Side-chain swaps in a minibinder against D,D-heptose 1,7-bisphosphate phosphatase

The target is D,D-heptose 1,7-bisphosphate phosphatase from Flavobacteriia.

Target sequence: MLINKWGIDNTWTLFLDRDGVINERIFGGYVTKISEFVFLENSVQAIATLSNFFGLTFVVTNQQGIGKGIMTEGNLLDIHTYMCNEIVKNGGMINKCFFASNLIGDENDFRKPKPKMGELAKFEFPKVNFERSLMVGDTDTDIEFGKNLGMRTVRIKTEEPIGIEADLTVSSLFELSKIFFYEV

Starting binder: MEELIEFVIDIVERILKAIREGDNREVKEELHDEFWERINKVEDPEEKRVITRGYFTVLKEARGMTEEEQEELIEMFREELEEELEEIERQ

Predicted starting complex, target first:
Amino acid sequence: MLINKWGIDNTWTLFLDRDGVINERIFGGYVTKISEFVFLENSVQAIATLSNFFGLTFVVTNQQGIGKGIMTEGNLLDIHTYMCNEIVKNGGMINKCFFASNLIGDENDFRKPKPKMGELAKFEFPKVNFERSLMVGDTDTDIEFGKNLGMRTVRIKTEEPIGIEADLTVSSLFELSKIFFYEV
Amino acid sequence: MEELIEFVIDIVERILKAIREGDNREVKEELHDEFWERINKVEDPEEKRVITRGYFTVLKEARGMTEEEQEELIEMFREELEEELEEIERQ
Repeated sequence: MLINKWGIDNTWTLFLDRDGVINERIFGGYVTKISEFVFLENSVQAIATLSNFFGLTFVVTNQQGIGKGIMTEGNLLDIHTYMCNEIVKNGGMINKCFFASNLIGDENDFRKPKPKMGELAKFEFPKVNFERSLMVGDTDTDIEFGKNLGMRTVRIKTEEPIGIEADLTVSSLFELSKIFFYEV
Repeated sequence: MEELIEFVIDIVERILKAIREGDNREVKEELHDEFWERINKVEDPEEKRVITRGYFTVLKEARGMTEEEQEELIEMFREELEEELEEIERQ
């Protein structure tokens, strides 16, 4: 299998998109509070499995709702604290959540597909090696982000248009975690 | 608590046996799903965390071992689980 040939072990870093990968998207809107944050089926168990194979696990998420004034950084922190606590309860770990709060078009643009959040992860966690990293997302933006940094890429198939080929496409984070359990 | 430990040990033993006997993917998938079905019912998050980390650690360490080495690893894992879960209960 392809993943087996990549040689993934605890020197590898996992980068996860949040919306559409870990939790349900809100069509036409943003998750602004805990009650709106709904884990996708078995995504908590998937992260528990995956984070035990990788040495580091991060979330990298575009959250333009903050720049638009629809929610605060405090609201996002509350959501991410809840998310991470549920994952820890199930034996998993997210080492840090990185987010881009700026508007599209801002001069200081942290948004995927630009590499800034990955560069911040490496700055804060110097053992990050992008050639030994996996980016998992459901959009072309996520796949382009991973490619821009030289990562391996996995797409979660959703209703999002596909214009860029990832190294692997799976139906869910849970399916990916089962592939890791069986092969790694 | 003893029942939970025996369940986890049984699942690990059956997964390792399935690997040794031809590496049947369907059997491994069913056993892994059974593991999560049972562990999802555990109420204490520290107990869940200790069990799930141990489960993945043992399965990873067992790769490449002989059957006899795996039996020794599993007994060490059982003892570690007993100690850690007793410690959690005392707190």

Every structure and binding outcome here is computed from models of the complex, and none is measured.

Variant 1. Following p.Phe56Leu, the binder is predicted to hold the target about as tightly as the parent sequence, meaning the best design so far. On helix 3, leucine keeps the contacts with target Thr49 and Asn52 and trades Phe181 for Ala48. An aromatic ring seems dispensable here, but the swap is not kept.

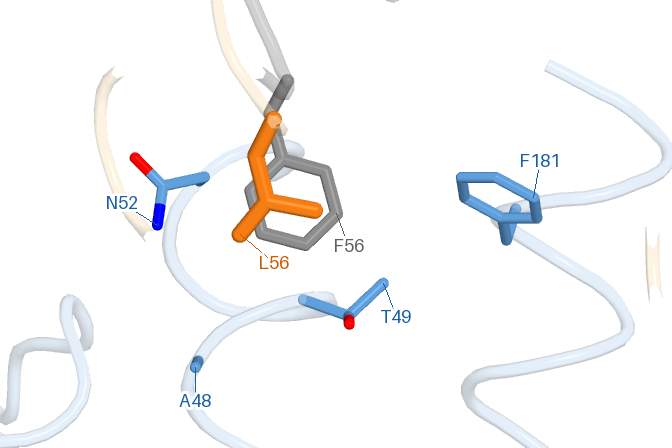
Binder swap p.Phe56Leu, with the old side chain gray, the new one orange, and target Ala48, Thr49, Asn52 and Phe181 blue. Throughout, dashed lines are the polar contacts of just the one model drawn; the text follows the consensus of the predictions, so the two can differ.

Variant 2. The p.Tyr55Val variant is expected to bind more strongly. The helix 3 tyrosine rests against target Phe181, whereas valine makes no lasting contact. Elsewhere, binder Ile19 replaces Arg25 against target Tyr182, and binder Glu29 and His32 gain packing with target Lys178 and Phe174, respectively. Removing bulk may let the neighboring helices settle better. This becomes the parent sequence.

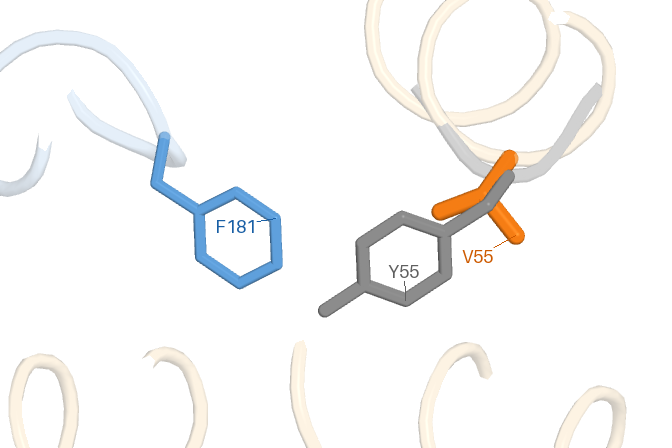
Binder swap p.Tyr55Val beside target Phe181.

Variant 3. For p.Thr52Ile, predicted affinity stays about level. This helix 3 position shifts its contact from target Gly91 to Asn90, apparently an even exchange. The parent sequence keeps threonine.

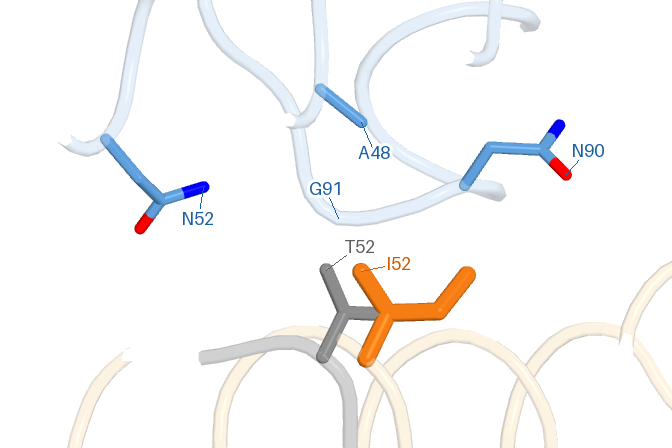
Binder swap p.Thr52Ile with target Ala48, Asn52, Asn90 and Gly91.

Variant 4. Following p.Trp36Phe, the modelled complex shows severely impaired binding. The helix 2 tryptophan lies against target Gln45, Ala48 and Phe174 and hydrogen-bonds to Thr49. With phenylalanine, the binder cannot be placed reliably. The smaller ring has no hydrogen-bond donor and may anchor this particular sequence too weakly. The swap is dropped.

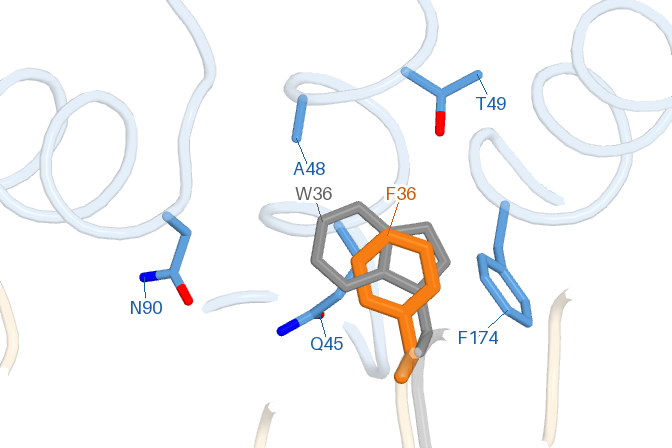
Binder swap p.Trp36Phe with target Gln45, Ala48, Thr49 and Phe174.

Variant 5. The set p.Ile19Ala + p.Lys28Met + p.Thr52Ile + p.Met65Lys is predicted to be roughly neutral for binding. Ala19 on helix 1 meets target Val184 instead of Tyr182, and Met28 on helix 2 stays against target Tyr182 but loses a backbone hydrogen bond. Ile52 reaches target Ala48 and Asn52, while loop position 65 stays off the interface. A salt bridge to target Lys178 passes from binder Asp33 to Glu29. Gains and losses may cancel, and nothing is kept.

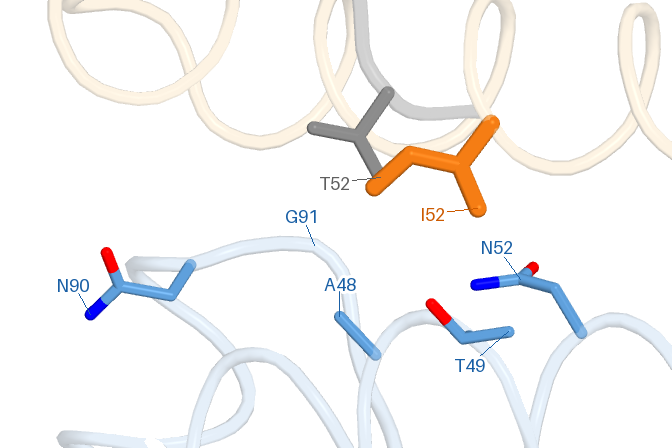
Binder swap p.Thr52Ile with target Ala48, Thr49, Asn52 and Gly91.

Variant 6. Following p.Lys28Leu + p.Ile51Ala + p.Phe56Leu + p.Lys60His, the binder is predicted to bind far more tightly. Leu28 lies against target Tyr182, and Leu56 adds target Phe53 to the contacts phenylalanine makes. On helix 3, His60 exchanges lysine's hydrogen bond to the target Asn52 backbone for one to the Val184 backbone, and nestles against Phe53 and Val184. Position 51 has no stable target contact either way. Replacing two lysines near hydrophobic residues plausibly helps, though no swap is isolated. All four enter the parent sequence.

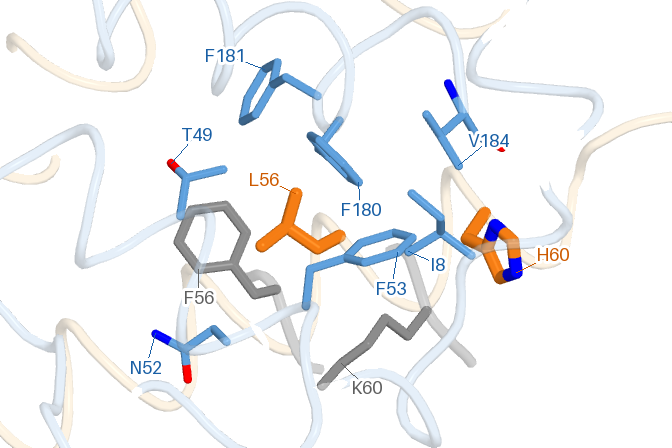
Binder swaps p.Phe56Leu + p.Lys60His with target Asn52, Phe53, Phe181 and Val184.

Variant 7. The p.Ile19Ala + p.Trp36Phe variant is expected to bind less strongly. Ala19 trades a glancing contact with target Tyr182 for Val184. Phe36 keeps target Gln45 but leaves Ala48 for Phe181, and binder Asn40 loses its hydrogen bond to Gln45. The smaller ring may leave target Ala48 poorly covered, although either swap could contribute. Neither is kept.

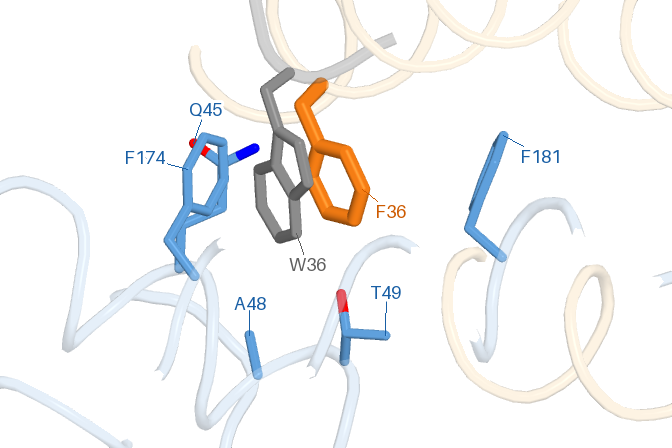
Binder swap p.Trp36Phe with target Gln45, Ala48 and Phe181.

Variant 8. For p.Glu29Phe + p.Phe35Lys, both on helix 2, computed affinity falls sharply. In the parent sequence, Glu29 sits near the like-charged target Glu175, and Phe35 leans on target Phe181. The variant docks differently, with Phe29 against target Met93, Ile94 and Asn95, and Lys35 hydrogen-bonded to the target Asn52 backbone. Putting a charge into an aromatic contact may outweigh any relief from repulsion. The pair is discarded.

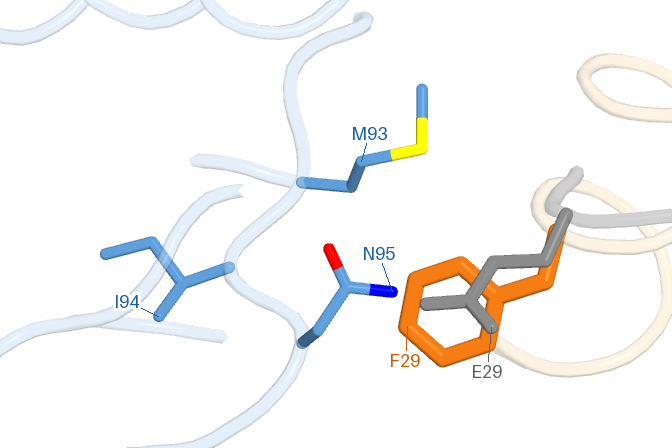
Binder swap p.Glu29Phe with target Met93, Ile94 and Asn95, the parent overlaid on the variant's pose.

Variant 9. Following p.Arg53Ser, the modelled complex shows impaired binding. The helix 3 arginine both touches and hydrogen-bonds to target Asn52. Serine still touches it but loses the bond, probably because it is too short. Arginine stays.

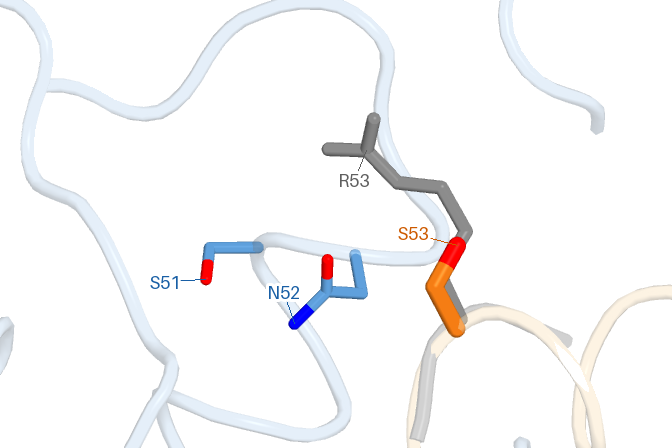
Binder swap p.Arg53Ser with target Ser51 and Asn52.

Variant 10. The swap p.Leu56Ala is predicted to be highly detrimental to binding. Alanine retains target Asn52 and Phe53 but no longer reaches Thr49 or Phe181, and binder His60 loses its hydrogen bond to target Val184. New contacts elsewhere apparently cannot compensate for underfilling this patch. Leucine stays.

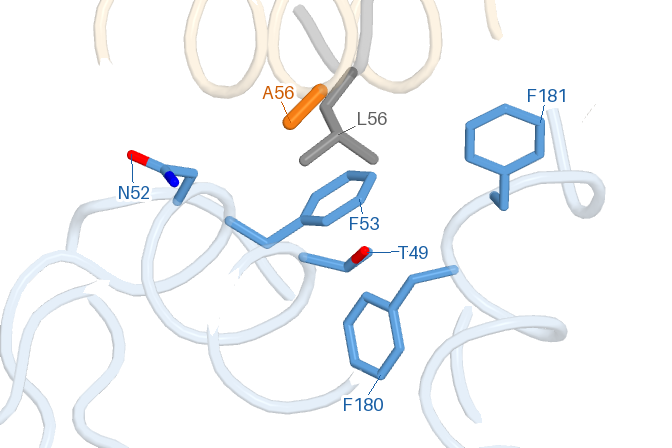
Binder swap p.Leu56Ala with target Thr49, Asn52, Phe53 and Phe181.

Variant 11. Following p.Phe35Leu + p.Arg49Gly + p.Arg53Gly + p.His60Asn, the binder is predicted to bind far less tightly. No dependable arrangement emerges. The swaps alter the partners of target Phe181, Gly91, Asn52 and the Phe53/Val184 pair, respectively, and two flexible glycines may also destabilize helix 3. These effects cannot be separated, and the set is dropped.

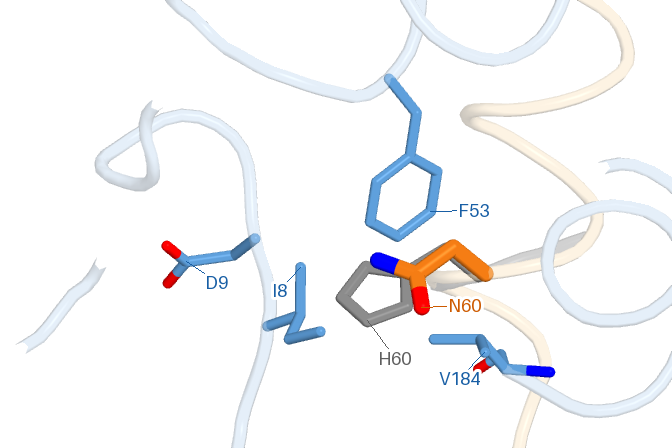
Binder swap p.His60Asn with target Ile8, Asp9, Phe53 and Val184, the variant overlaid on the parent's pose.

Variant 12. The p.Ile19Leu + p.Leu56Asn + p.Leu59Met + p.Arg63Gln variant is expected to bind much less strongly. Its placement is uncertain. In the parent sequence, Ile19 and Leu59 only graze target Tyr182 and Phe181, respectively, while loop residue Arg63 rests on target Val184. Polar Asn56 beside target Phe53 and Phe181 is a plausible cause, though it is not tested alone. Nothing carries forward.

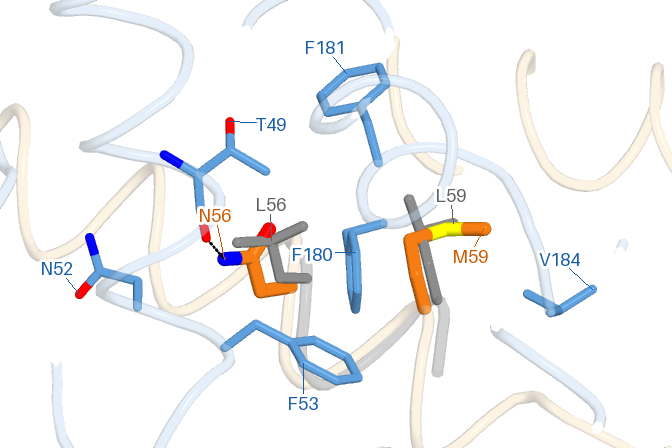
Binder swaps p.Leu56Asn + p.Leu59Met with target Thr49, Asn52, Phe53 and Phe181.

Variant 13. For p.Ile19Met, predicted affinity stays about level. The longer methionine makes fuller contact with target Tyr182, and binder Glu29 gains packing against target Lys178. The contacts do not explain why this brings no benefit. The parent sequence is unchanged.

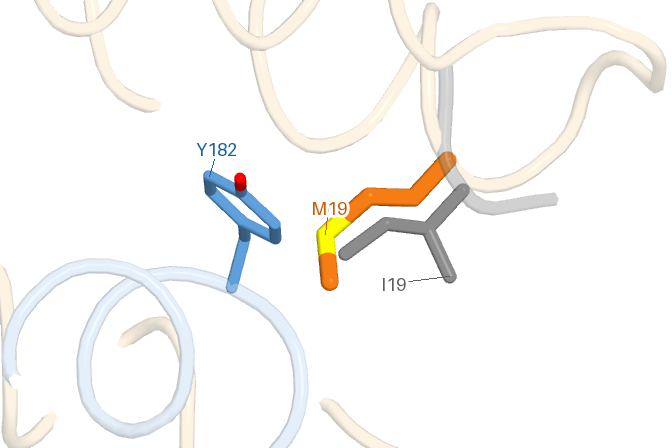
Binder swap p.Ile19Met beside target Tyr182.

Variant 14. Following p.Leu28Met + p.Asn40Glu + p.Arg53His + p.Leu59Arg, the modelled complex shows greatly impaired binding. Met28 and Glu40 preserve the contacts with target Tyr182 and Gln45, respectively, but His53 loses the hydrogen bond to target Asn52. On helix 3, Arg59 gains hydrogen bonds along the target backbone from Phe180 to Glu183. These may not repay the cost of taking a charge out of water, though the cause is not isolated. The set is dropped.

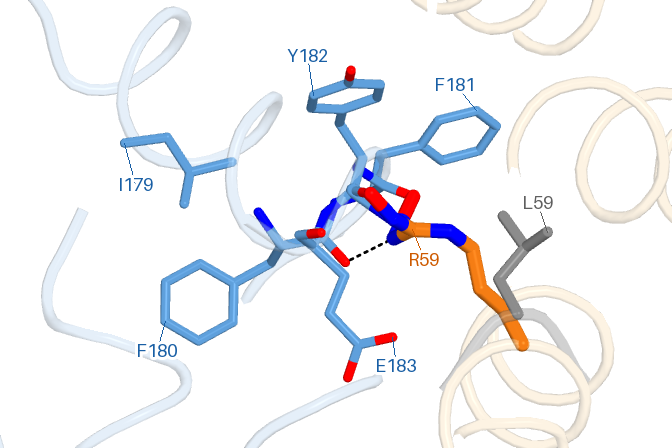
Binder swap p.Leu59Arg with target Ile179 through Glu183.

Variant 15. The pair p.Trp36Phe + p.Thr52Ile is predicted to be beneficial for binding. Phe36 keeps target Gln45 and moves from Ala48 to Phe181, while Ile52 sits against target Ala48 and Asn52, which threonine only brushes. Isoleucine may fill space the smaller ring vacates. That would fit the poorer predictions for Phe36 alongside Thr52, and the neutral ones for Ile52 alongside Trp36, although those variants differ elsewhere too. Both swaps join the parent sequence.

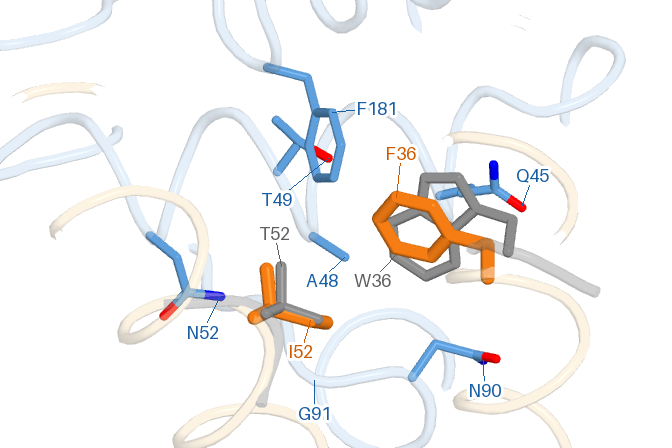
Binder swaps p.Trp36Phe + p.Thr52Ile with target Gln45, Ala48, Asn52 and Phe181.

Variant 16. Following p.Leu28Gln, the binder is predicted to bind far less tightly. Glutamine still touches target Tyr182, but binder His60 loses its packing against target Val184. A polar amide is probably a poorer partner than leucine for the tyrosine ring. Leucine stays.

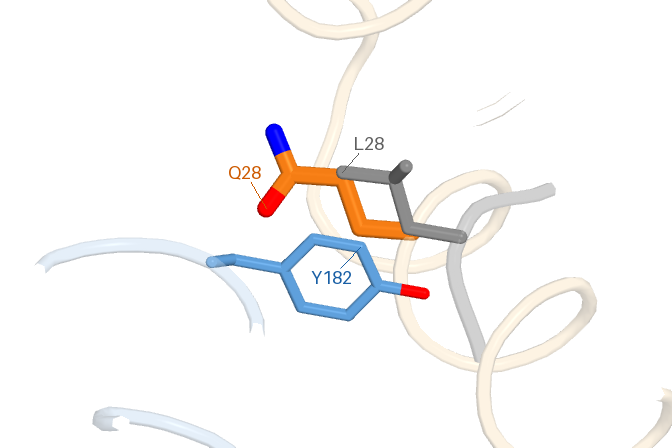
Binder swap p.Leu28Gln beside target Tyr182.

Variant 17. The p.Phe36Met + p.Arg53Lys variant is expected to bind much less strongly. No trustworthy bound structure results. Flexible methionine may fit target Gln45 and Phe181 less well than a flat ring, and lysine, despite keeping the charge, may not reproduce arginine's hydrogen bond to target Asn52. Neither is kept.

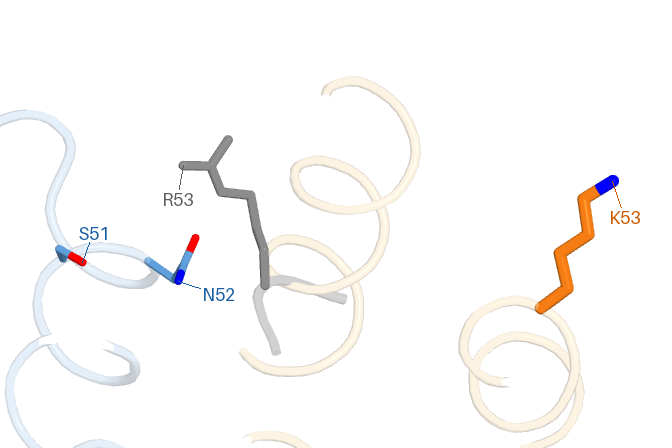
Binder swap p.Arg53Lys with target Ser51 and Asn52, the variant overlaid on the parent's pose.

Variant 18. For p.Glu29Gln + p.Arg53Met, computed affinity falls steeply. The binder's position is again unresolved. Neutral glutamine cannot form the salt bridge that Glu29 now makes with target Lys178, and methionine lacks arginine's hydrogen-bond donors for target Asn52. Either loss could matter, and the pair is dropped.

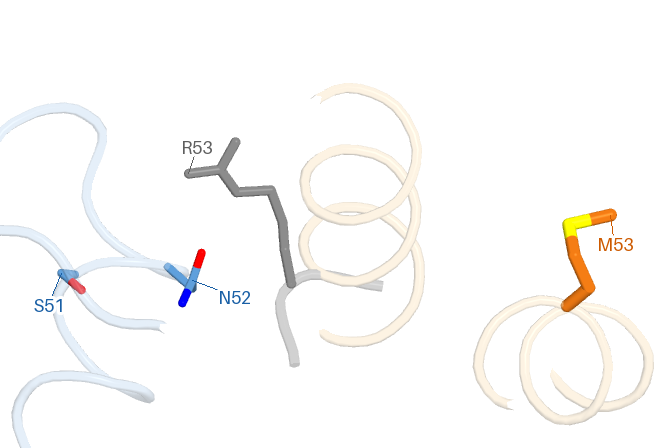
Binder swap p.Arg53Met with target Ser51 and Asn52, the variant overlaid on the parent's pose.

The best design is variant 15, which has a confidently modelled interface and is predicted to bind far better than the start. It carries p.Lys28Leu + p.Trp36Phe + p.Ile51Ala + p.Thr52Ile + p.Tyr55Val + p.Phe56Leu + p.Lys60His.

Final binder: MEELIEFVIDIVERILKAIREGDNREVLEELHDEFFERINKVEDPEEKRVAIRGVLTVLHEARGMTEEEQEELIEMFREELEEELEEIERQ

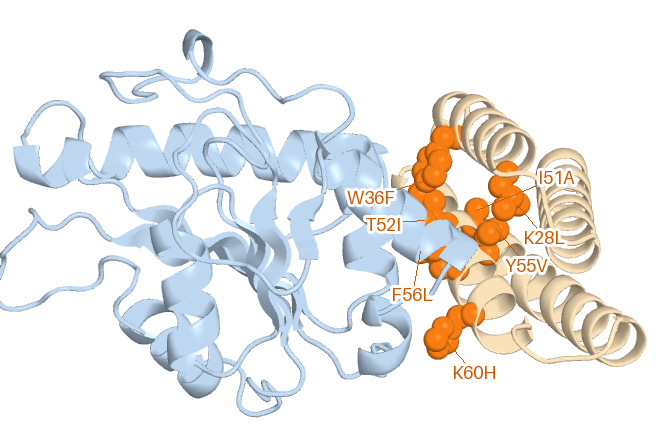
The final complex, with the target pale blue, the binder pale orange, and side chains that differ from the start as orange spheres.

The predictions favor a fitted hydrophobic surface around target Phe181, supplied by binder Ile15, Phe35, Phe36, Val55, Leu56 and Leu59, with His32 alongside. Size matters: binder position 55 does better with valine than tyrosine, while position 56 needs more nonpolar bulk than alanine offers. Binder Phe36 is favored only when paired with Ile52, which covers target Ala48, and nonpolar Leu28 suits target Tyr182.

Around this core, the models favor binder Arg53 hydrogen-bonded to target Asn52. They also support binder His60 against target Phe53 and Val184, and acidic Glu29 opposite target Lys178, though neither position is tested alone. The clearest things to avoid are alanine at binder position 56, serine at 53 and glutamine at 28. Combined swaps also argue, less directly, against charges at 35 or 59, a polar side chain at 56, and glycines in helix 3.